Binder swaps on the strand face of a PqqD family protein

The target was a PqqD family protein from an unclassified member of the Elusimicrobiota. The site on it poses a mixed chemical problem. Much of the surface is oily, made of valine, leucine, isoleucine and alanine side chains with two neighboring tyrosines, but arginines and acidic residues are scattered through it. One target strand also offers its backbone for pairing. A binder therefore has to cover greasy surface, satisfy the strand, and place its charges beside partners of opposite sign. The structures were computer models, and the effect of every swap was judged from a model's own view of the interface, not from an experiment.

Target sequence: MAAKEIFRMTPKTAGKGTTWKHSEHVAWRKVAGEAVILDVDTAVYYSLNGVGLRIWELLGERKPEAEILDAITSEYDAPRQRIAEDLERLLRRLKKEGIIAPA

Starting binder, 93 residues: SESAKEIIKEIIDKILDIIERVFLLELRKRKRSDDFDLNFYRFEPFRGELRALIRRVEEAADNPEEVLVEVKDFFSSDSIEEYLEELEEELED

Predicted structure:
Amino acid sequence: MAAKEIFRMTPKTAGKGTTWKHSEHVAWRKVAGEAVILDVDTAVYYSLNGVGLRIWELLGERKPEAEILDAITSEYDAPRQRIAEDLERLLRRLKKEGIIAPA
Amino acid sequence: SESAKEIIKEIIDKILDIIERVFLLELRKRKRSDDFDLNFYRFEPFRGELRALIRRVEEAADNPEEVLVEVKDFFSSDSIEEYLEELEEELED
């Protein structure tokens, strides 16, 4: 098996099954249809709106990104490409804040 | 111990109670958005106080009862009520 196959691997199969979970130091509640999230280590807290609550719940169920995208696309009236872009942006932000981690 | 874990859980729940009160007041200030407008907000009120309190809880794993008194005193403090009053005044404009 040649090492060149590794270098030619495209990202279309990579990243599609990425699975995240809530970080261990997170405590959260559903409040007024939104997620209110406390990082117990930093004492910073966050909120996510109604779509974000749904995404946050699916992350807690350890759904892969692809399944989250499918679920949000079926539940909300927005173009799939917009949902995918916004989901990727949200996941990058949640990861940067340290409130999700790889499952 | 199991009793220490339960006290720590109670402390975290009380911290969440305060955060919920702050969030509900801040929610009244937000502009409305469409169904899919994905918004993520970061908040820091009382962060220094909350961080100090959480650190005390972690350090007192064998003796969380002393920290519970500090937590109850913090939640009864004038500084929390003053902050909530200030936030409510901002909303009345």

In the starting model, the binder's first helix lay over target residues A27, V31, V36, L38 and Y45, with D17 and E20 facing the target's R29. In the loop that followed, F36 and L38 of the binder sat among V51, I55, I72 and I83 of the target. The binder's first strand, around N39 to F43, paired with target residues Y45 to N49. Its second helix brought I54 to V40 and A43. This was the first baseline.

The first mutant carried L16I, in the middle of the binder's first helix. Binding-wise, the L16I variant was predicted to be impaired, so the baseline stayed. L16 had rested on A27, R29 and L38 of the target; I16 kept the first two but lost L38. Isoleucine is as oily as leucine but branches closer to the backbone, so shape rather than greasiness may have been the trouble.

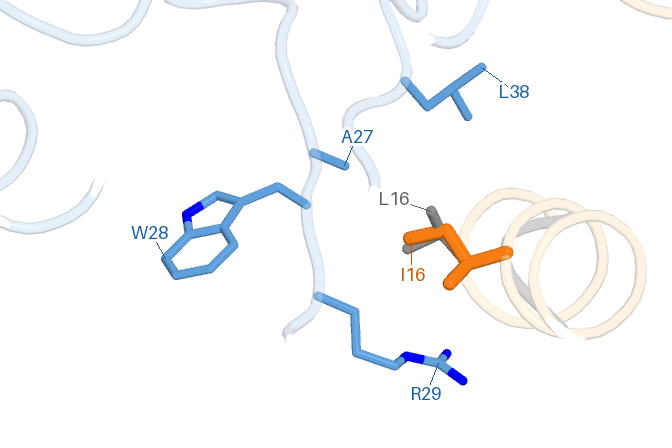
Close-up of L16I beside target residues A27, W28, R29 and L38, with the old side chain in gray, the new one in orange and the target's residues in blue. Only one of the repeated predictions is pictured each time, with dashes for its possible hydrogen bonds; the text counts only contacts that most of the models share.

The next mutant carried L24I, two helical turns further along. Owing to L24I, the complex was predicted to stay much as it was, and the swap was not kept. Both the old leucine and the new isoleucine sat against the target's V31. One oily side chain had replaced another of the same size, which probably left little to gain or lose.

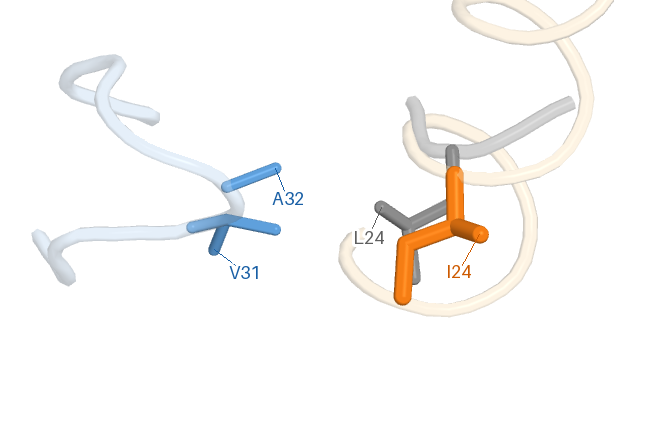
Close-up of L24I beside target residues V31 and A32.

The third mutant carried F40L, in the binder strand that pairs with the target. The F40L variant showed better predicted binding and became the new baseline. F40 had spread over Y46, L48, L90, R93, L94, E97 and I99 of the target, while L40 held on only to Y46. Elsewhere, R30 lost a hydrogen bond to S47, and R51 settled against T42. Most of these changes are losses, so the contacts do not explain the gain.

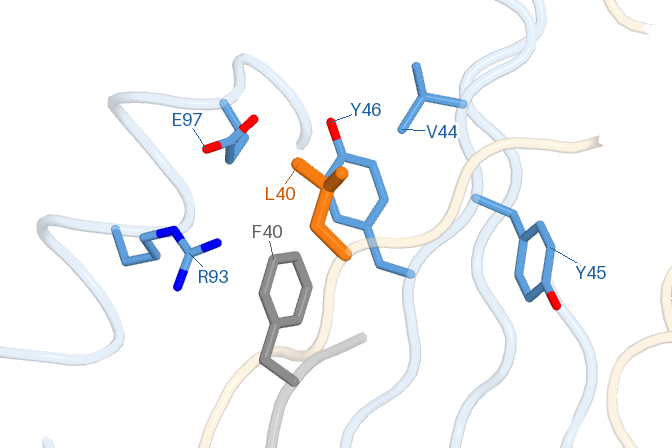
Close-up of F40L beside target residues V44, Y45, Y46, R93 and E97, with the old binder laid onto the new pose.

Two swaps came together in the fourth mutant: I12N, near the start of the first helix, and S33V, in the loop after it. For the I12N and S33V variant, the predicted strength of binding persisted, and the baseline was unchanged. I12 had only grazed the target's A27, and N12 sat more firmly on it; V33 likewise settled on N49, which S33 had hardly reached. L16 of the binder, meanwhile, moved off L38 and onto W28. As the swaps were made together, opposing effects could be hidden.

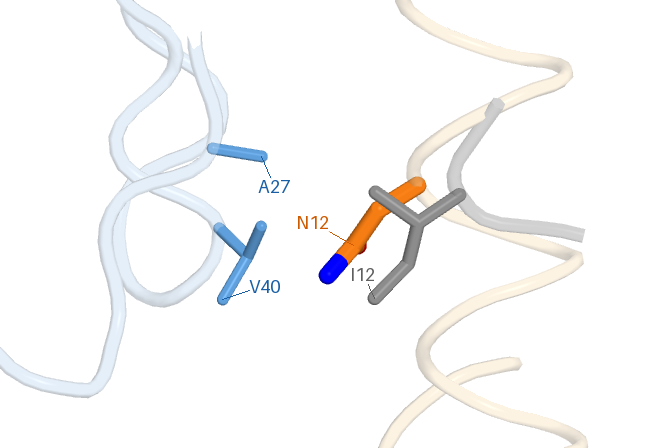
Close-up of I12N beside target residues A27 and V40.

The fifth mutant returned to the first helix with L16E. In our computational screen, L16E was predicted to weaken binding, so the leucine stayed. Its contacts with A27, R29 and L38 of the target disappeared, and E16 found no steady partner. The neighboring I19 also let go of L38. A charged side chain is a poor substitute for an oily one on this greasy patch, which probably accounts for the loss.

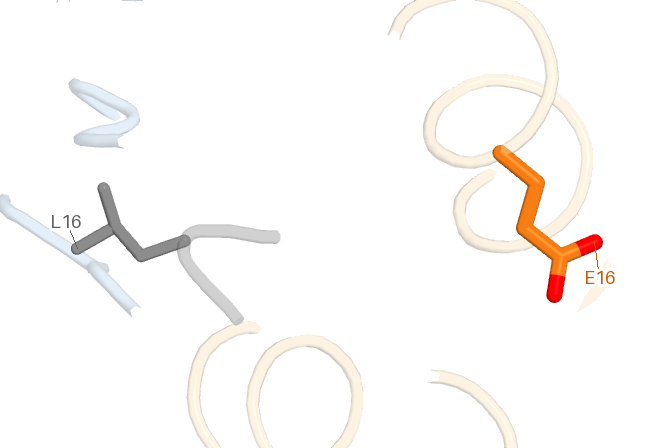
Close-up of L16E, with the old binder laid onto the new pose and no target residue close enough to be drawn.

The sixth mutant carried D37S, in the loop leading into the binder's strand. Binding-wise, the D37S variant was predicted to be unchanged, and D37 stayed in the baseline. Aspartate and serine alike made only slight contact with N49 of the target, although the binder's L38 picked up L90. With so little touching the target at this position, losing the negative charge seems to have mattered little.

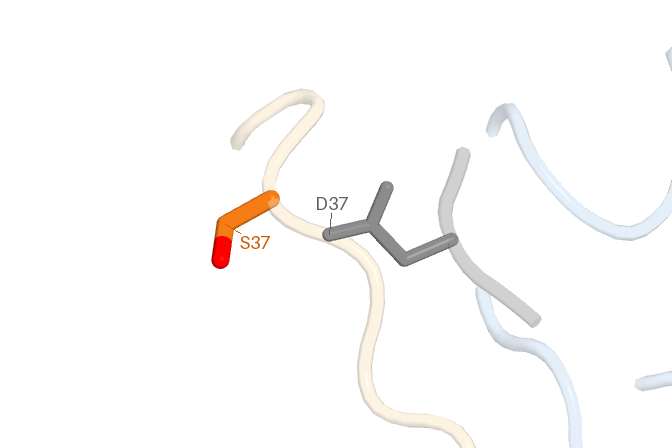
Close-up of D37S, with the old binder laid onto the new pose and no target residue close enough to be drawn.

The seventh mutant carried S33L, again in the loop after the first helix. Owing to S33L, the complex was predicted to hold together just as before, and the swap was dropped. The larger, oily side chain still did no more than skim N49 of the target. Further away, L50 of the binder gained V40 while R51 lost T42. The extra bulk probably had too little target surface within reach to be useful.

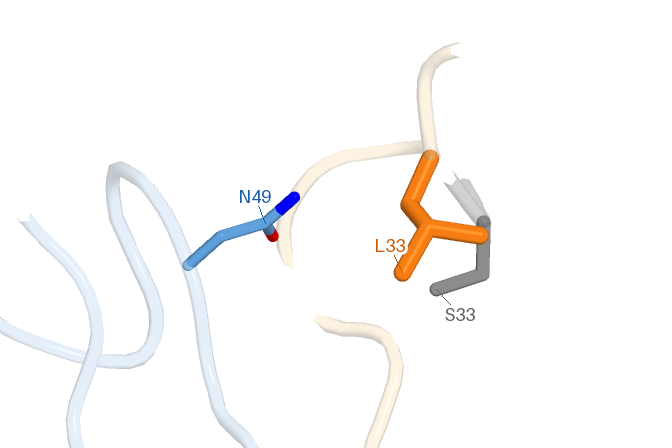
Close-up of S33L beside target residue N49.

The eighth mutant combined F43Y, at the end of the binder's strand, with I54L, in its second helix. The F43Y and I54L variant showed better predicted binding, and both swaps went into the baseline. F43 had rested on the target's Y45; Y43 kept that contact, added Y46 and formed a hydrogen bond to S47. L54 kept V40 and added A43. Tyrosine's hydroxyl can bond where phenylalanine cannot, which may have helped, but the two swaps were never separated, so neither can be given the credit.

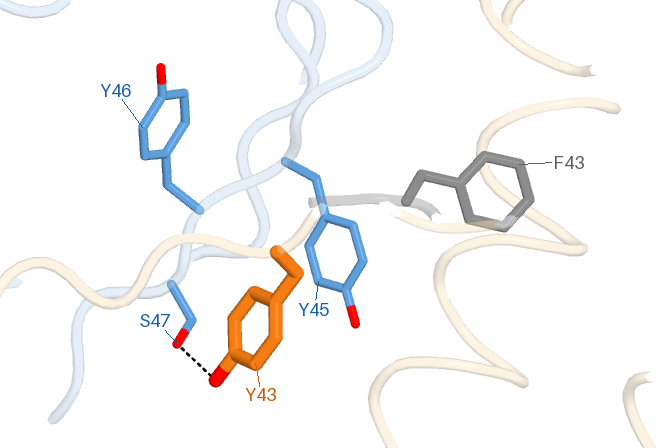
Close-up of F43Y beside target residues Y45, Y46 and S47, with the old binder laid onto the new pose.

The ninth mutant carried L24K, back on the first helix. For the L24K variant, the predicted strength of binding persisted, and L24 remained. K24 still lay against the target's V31, as the leucine had. Lysine has a long hydrocarbon stretch below its charge, and that may be enough for this contact. In the second helix, R47 gained a hydrogen bond to the backbone of T42 and a contact with V44, while L50 lost A43.

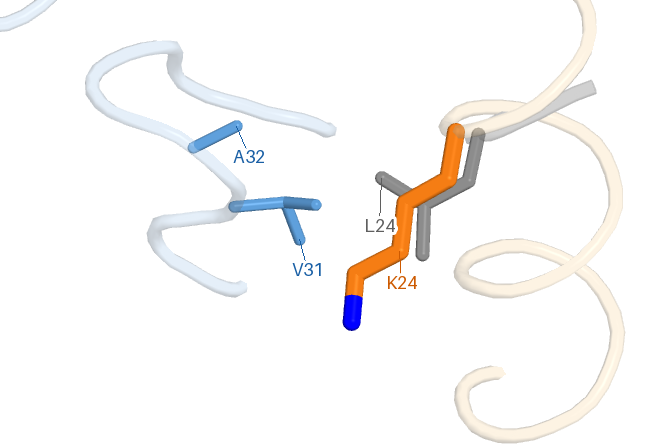
Close-up of L24K beside target residues V31 and A32.

The tenth mutant carried F36Y, in the loop where the binder meets V51 and I83 of the target. In our computational screen, F36Y was predicted to leave binding unchanged, so the phenylalanine was retained. Y36 kept V51 and I83, gave up Y76 and A78, and gained R82 along with a hydrogen bond to D86. The new polar contact may simply have paid for the oily ones lost.

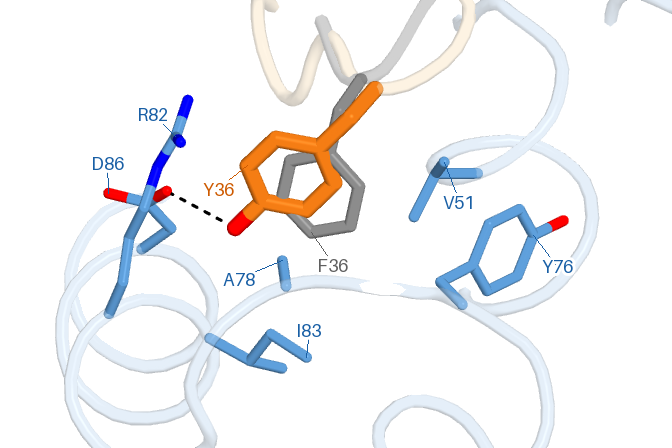
Close-up of F36Y beside target residues V51, Y76, A78, R82, I83 and D86.

The eleventh mutant carried D34E, a little earlier in the same loop. Binding-wise, the D34E variant was predicted to be no different, and the baseline kept D34. The aspartate had formed a salt bridge with the target's R82. The glutamate has the same charge on a longer side chain, yet it lost that bridge and only brushed N49. The salt bridge therefore seems to have counted for little in the prediction.

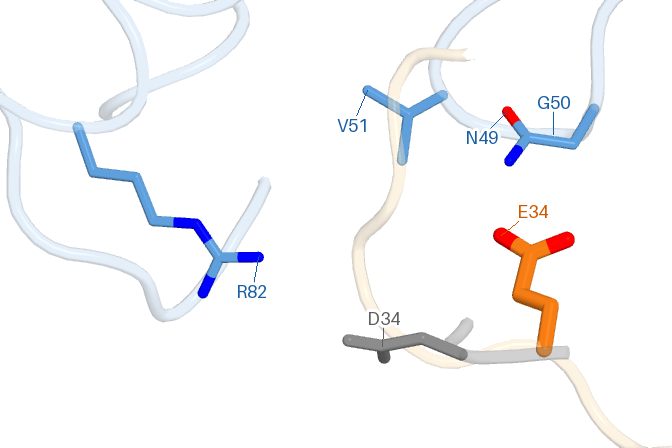
Close-up of D34E beside target residues N49, G50, V51 and R82.

The twelfth mutant paired D13E, on the first helix, with L54E, on the second. Owing to D13E and L54E, the complex was predicted to weaken greatly, and neither swap was kept. E13 kept its backbone hydrogen bond to the target's R29 and added a salt bridge. E54 stayed on V40 but exchanged A43 for D41, an acidic residue. Negative charge beside negative charge is unfavorable, so L54E is the likelier culprit, though the pair was not tested apart.

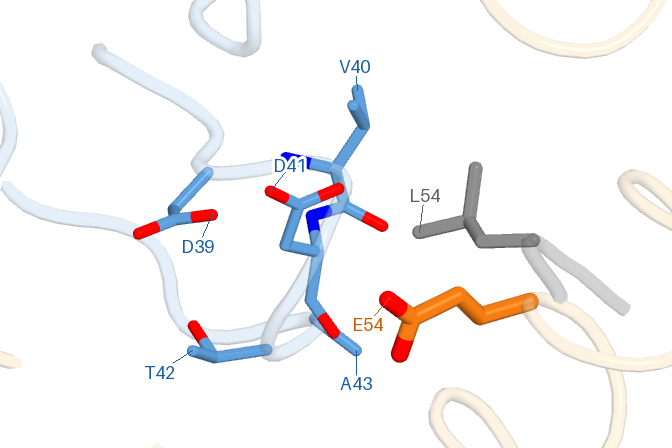
Close-up of L54E beside target residues D39, V40, D41, T42 and A43.

The thirteenth mutant carried P45K, in the loop just past the binder's strand. The P45K variant showed better predicted binding and became the baseline. P45 had rested on the target's Y45; K45 instead made a backbone hydrogen bond to it. R47 of the binder also gained A43, V44 and a hydrogen bond to the backbone of T42, though F23 lost Y45 and L50 lost A43. Proline is poorly suited to backbone hydrogen bonding, so its removal may have helped.

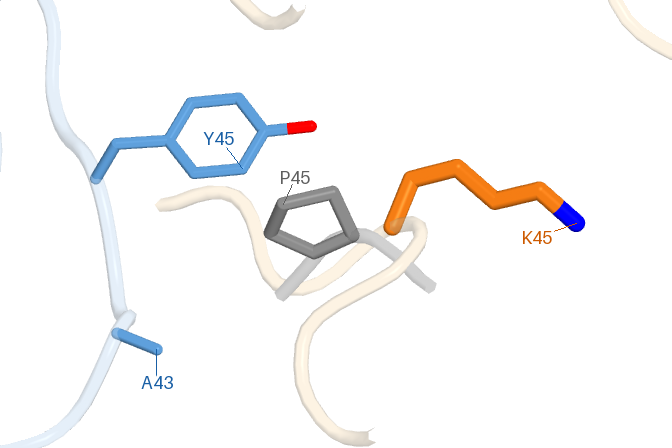
Close-up of P45K beside target residues A43 and Y45.

The fourteenth mutant carried I19N, on the first helix. For the I19N variant, the predicted strength of binding shrank severely, and I19 stayed in place. The isoleucine had covered V36 and Y45 of the target; N19 kept only Y45. The backbone hydrogen bond from K45 to Y45 was lost as well. A polar amide is a poor match for an oily surface, which probably explains much of the damage.

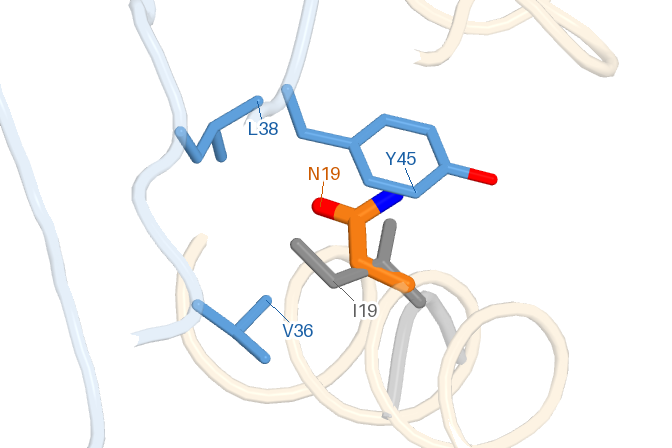
Close-up of I19N beside target residues V36, L38 and Y45.

The fifteenth mutant carried L16Y. In our computational screen, L16Y was predicted to weaken binding by a wide margin, and the baseline kept its leucine. Y16 held on to L38 of the target but exchanged A27 for R29. Nearby, D13 lost its backbone hydrogen bond to R29 and formed a salt bridge with it instead. Tyrosine is bulkier than leucine and may have been too large for this spot.

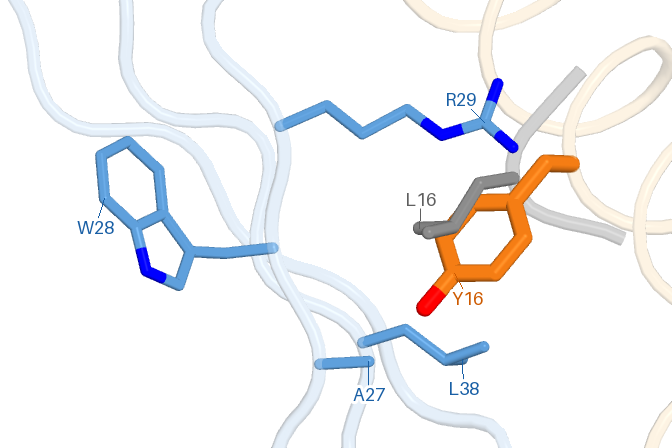
Close-up of L16Y beside target residues A27, W28, R29 and L38.

The sixteenth mutant carried L27I, near the end of the first helix. Binding-wise, the L27I variant was predicted to be unchanged, so L27 stayed. Leucine and isoleucine alike made only faint contact with A32 and E34 of the target. A swap between two oily residues at such a lightly used position had little to act on.

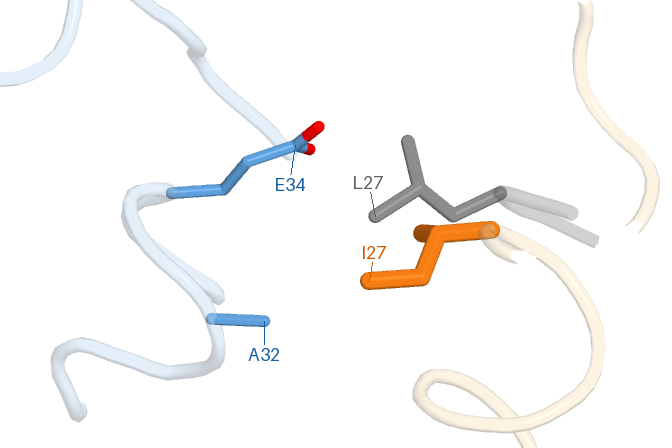
Close-up of L27I beside target residues A32 and E34.

That was the last mutant, and the P45K baseline finished as the best design. It differed from the start by F40L, F43Y, I54L and P45K, and was predicted to bind far better than the start did.

Final binder: SESAKEIIKEIIDKILDIIERVFLLELRKRKRSDDFDLNLYRYEKFRGELRALLRRVEEAADNPEEVLVEVKDFFSSDSIEEYLEELEEELED

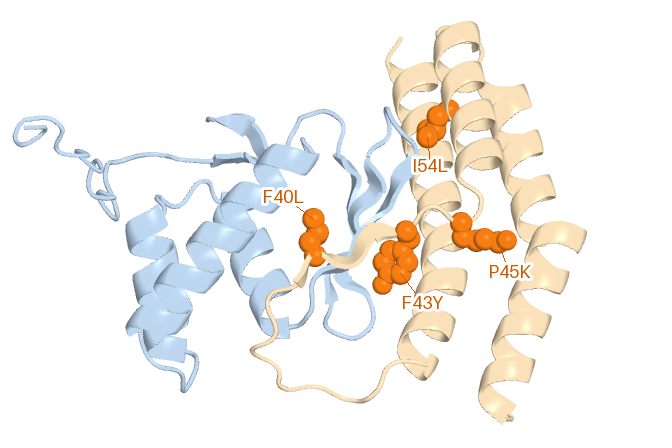
The whole final complex, with the target in pale blue, the binder in pale orange and the side chains that differ from the start as orange spheres.

Taken together, the predictions favor a binder with a closely fitted oily first helix. Position 16 wants leucine against the target's A27 and L38: isoleucine, glutamate and tyrosine were all predicted to be worse there. Position 19 wants an oily side chain over V36 and Y45, and asparagine should be avoided. Position 24 is more forgiving, since leucine, isoleucine and lysine all rested on V31 and scored alike.

In the strand, leucine was favored over phenylalanine at position 40, for reasons the contacts do not show. Tyrosine at 43 and leucine at 54 were favored as a pair, facing Y45, Y46 and S47 and facing V40 and A43 respectively. Lysine was favored over proline at 45, beside Y45. Glutamate at 54, close to D41, is best avoided, although that warning comes from a double mutant. Position 36 accepted either phenylalanine or tyrosine.

Positions 27, 33, 34 and 37 touched the target lightly or could lose a contact at little predicted cost, so they offer less to work with. The charged pairs of D17 and E20 with R29, R30 with E34, and R42 with E97 suit the target's charges, but none of those binder residues was varied, so their worth remains untested.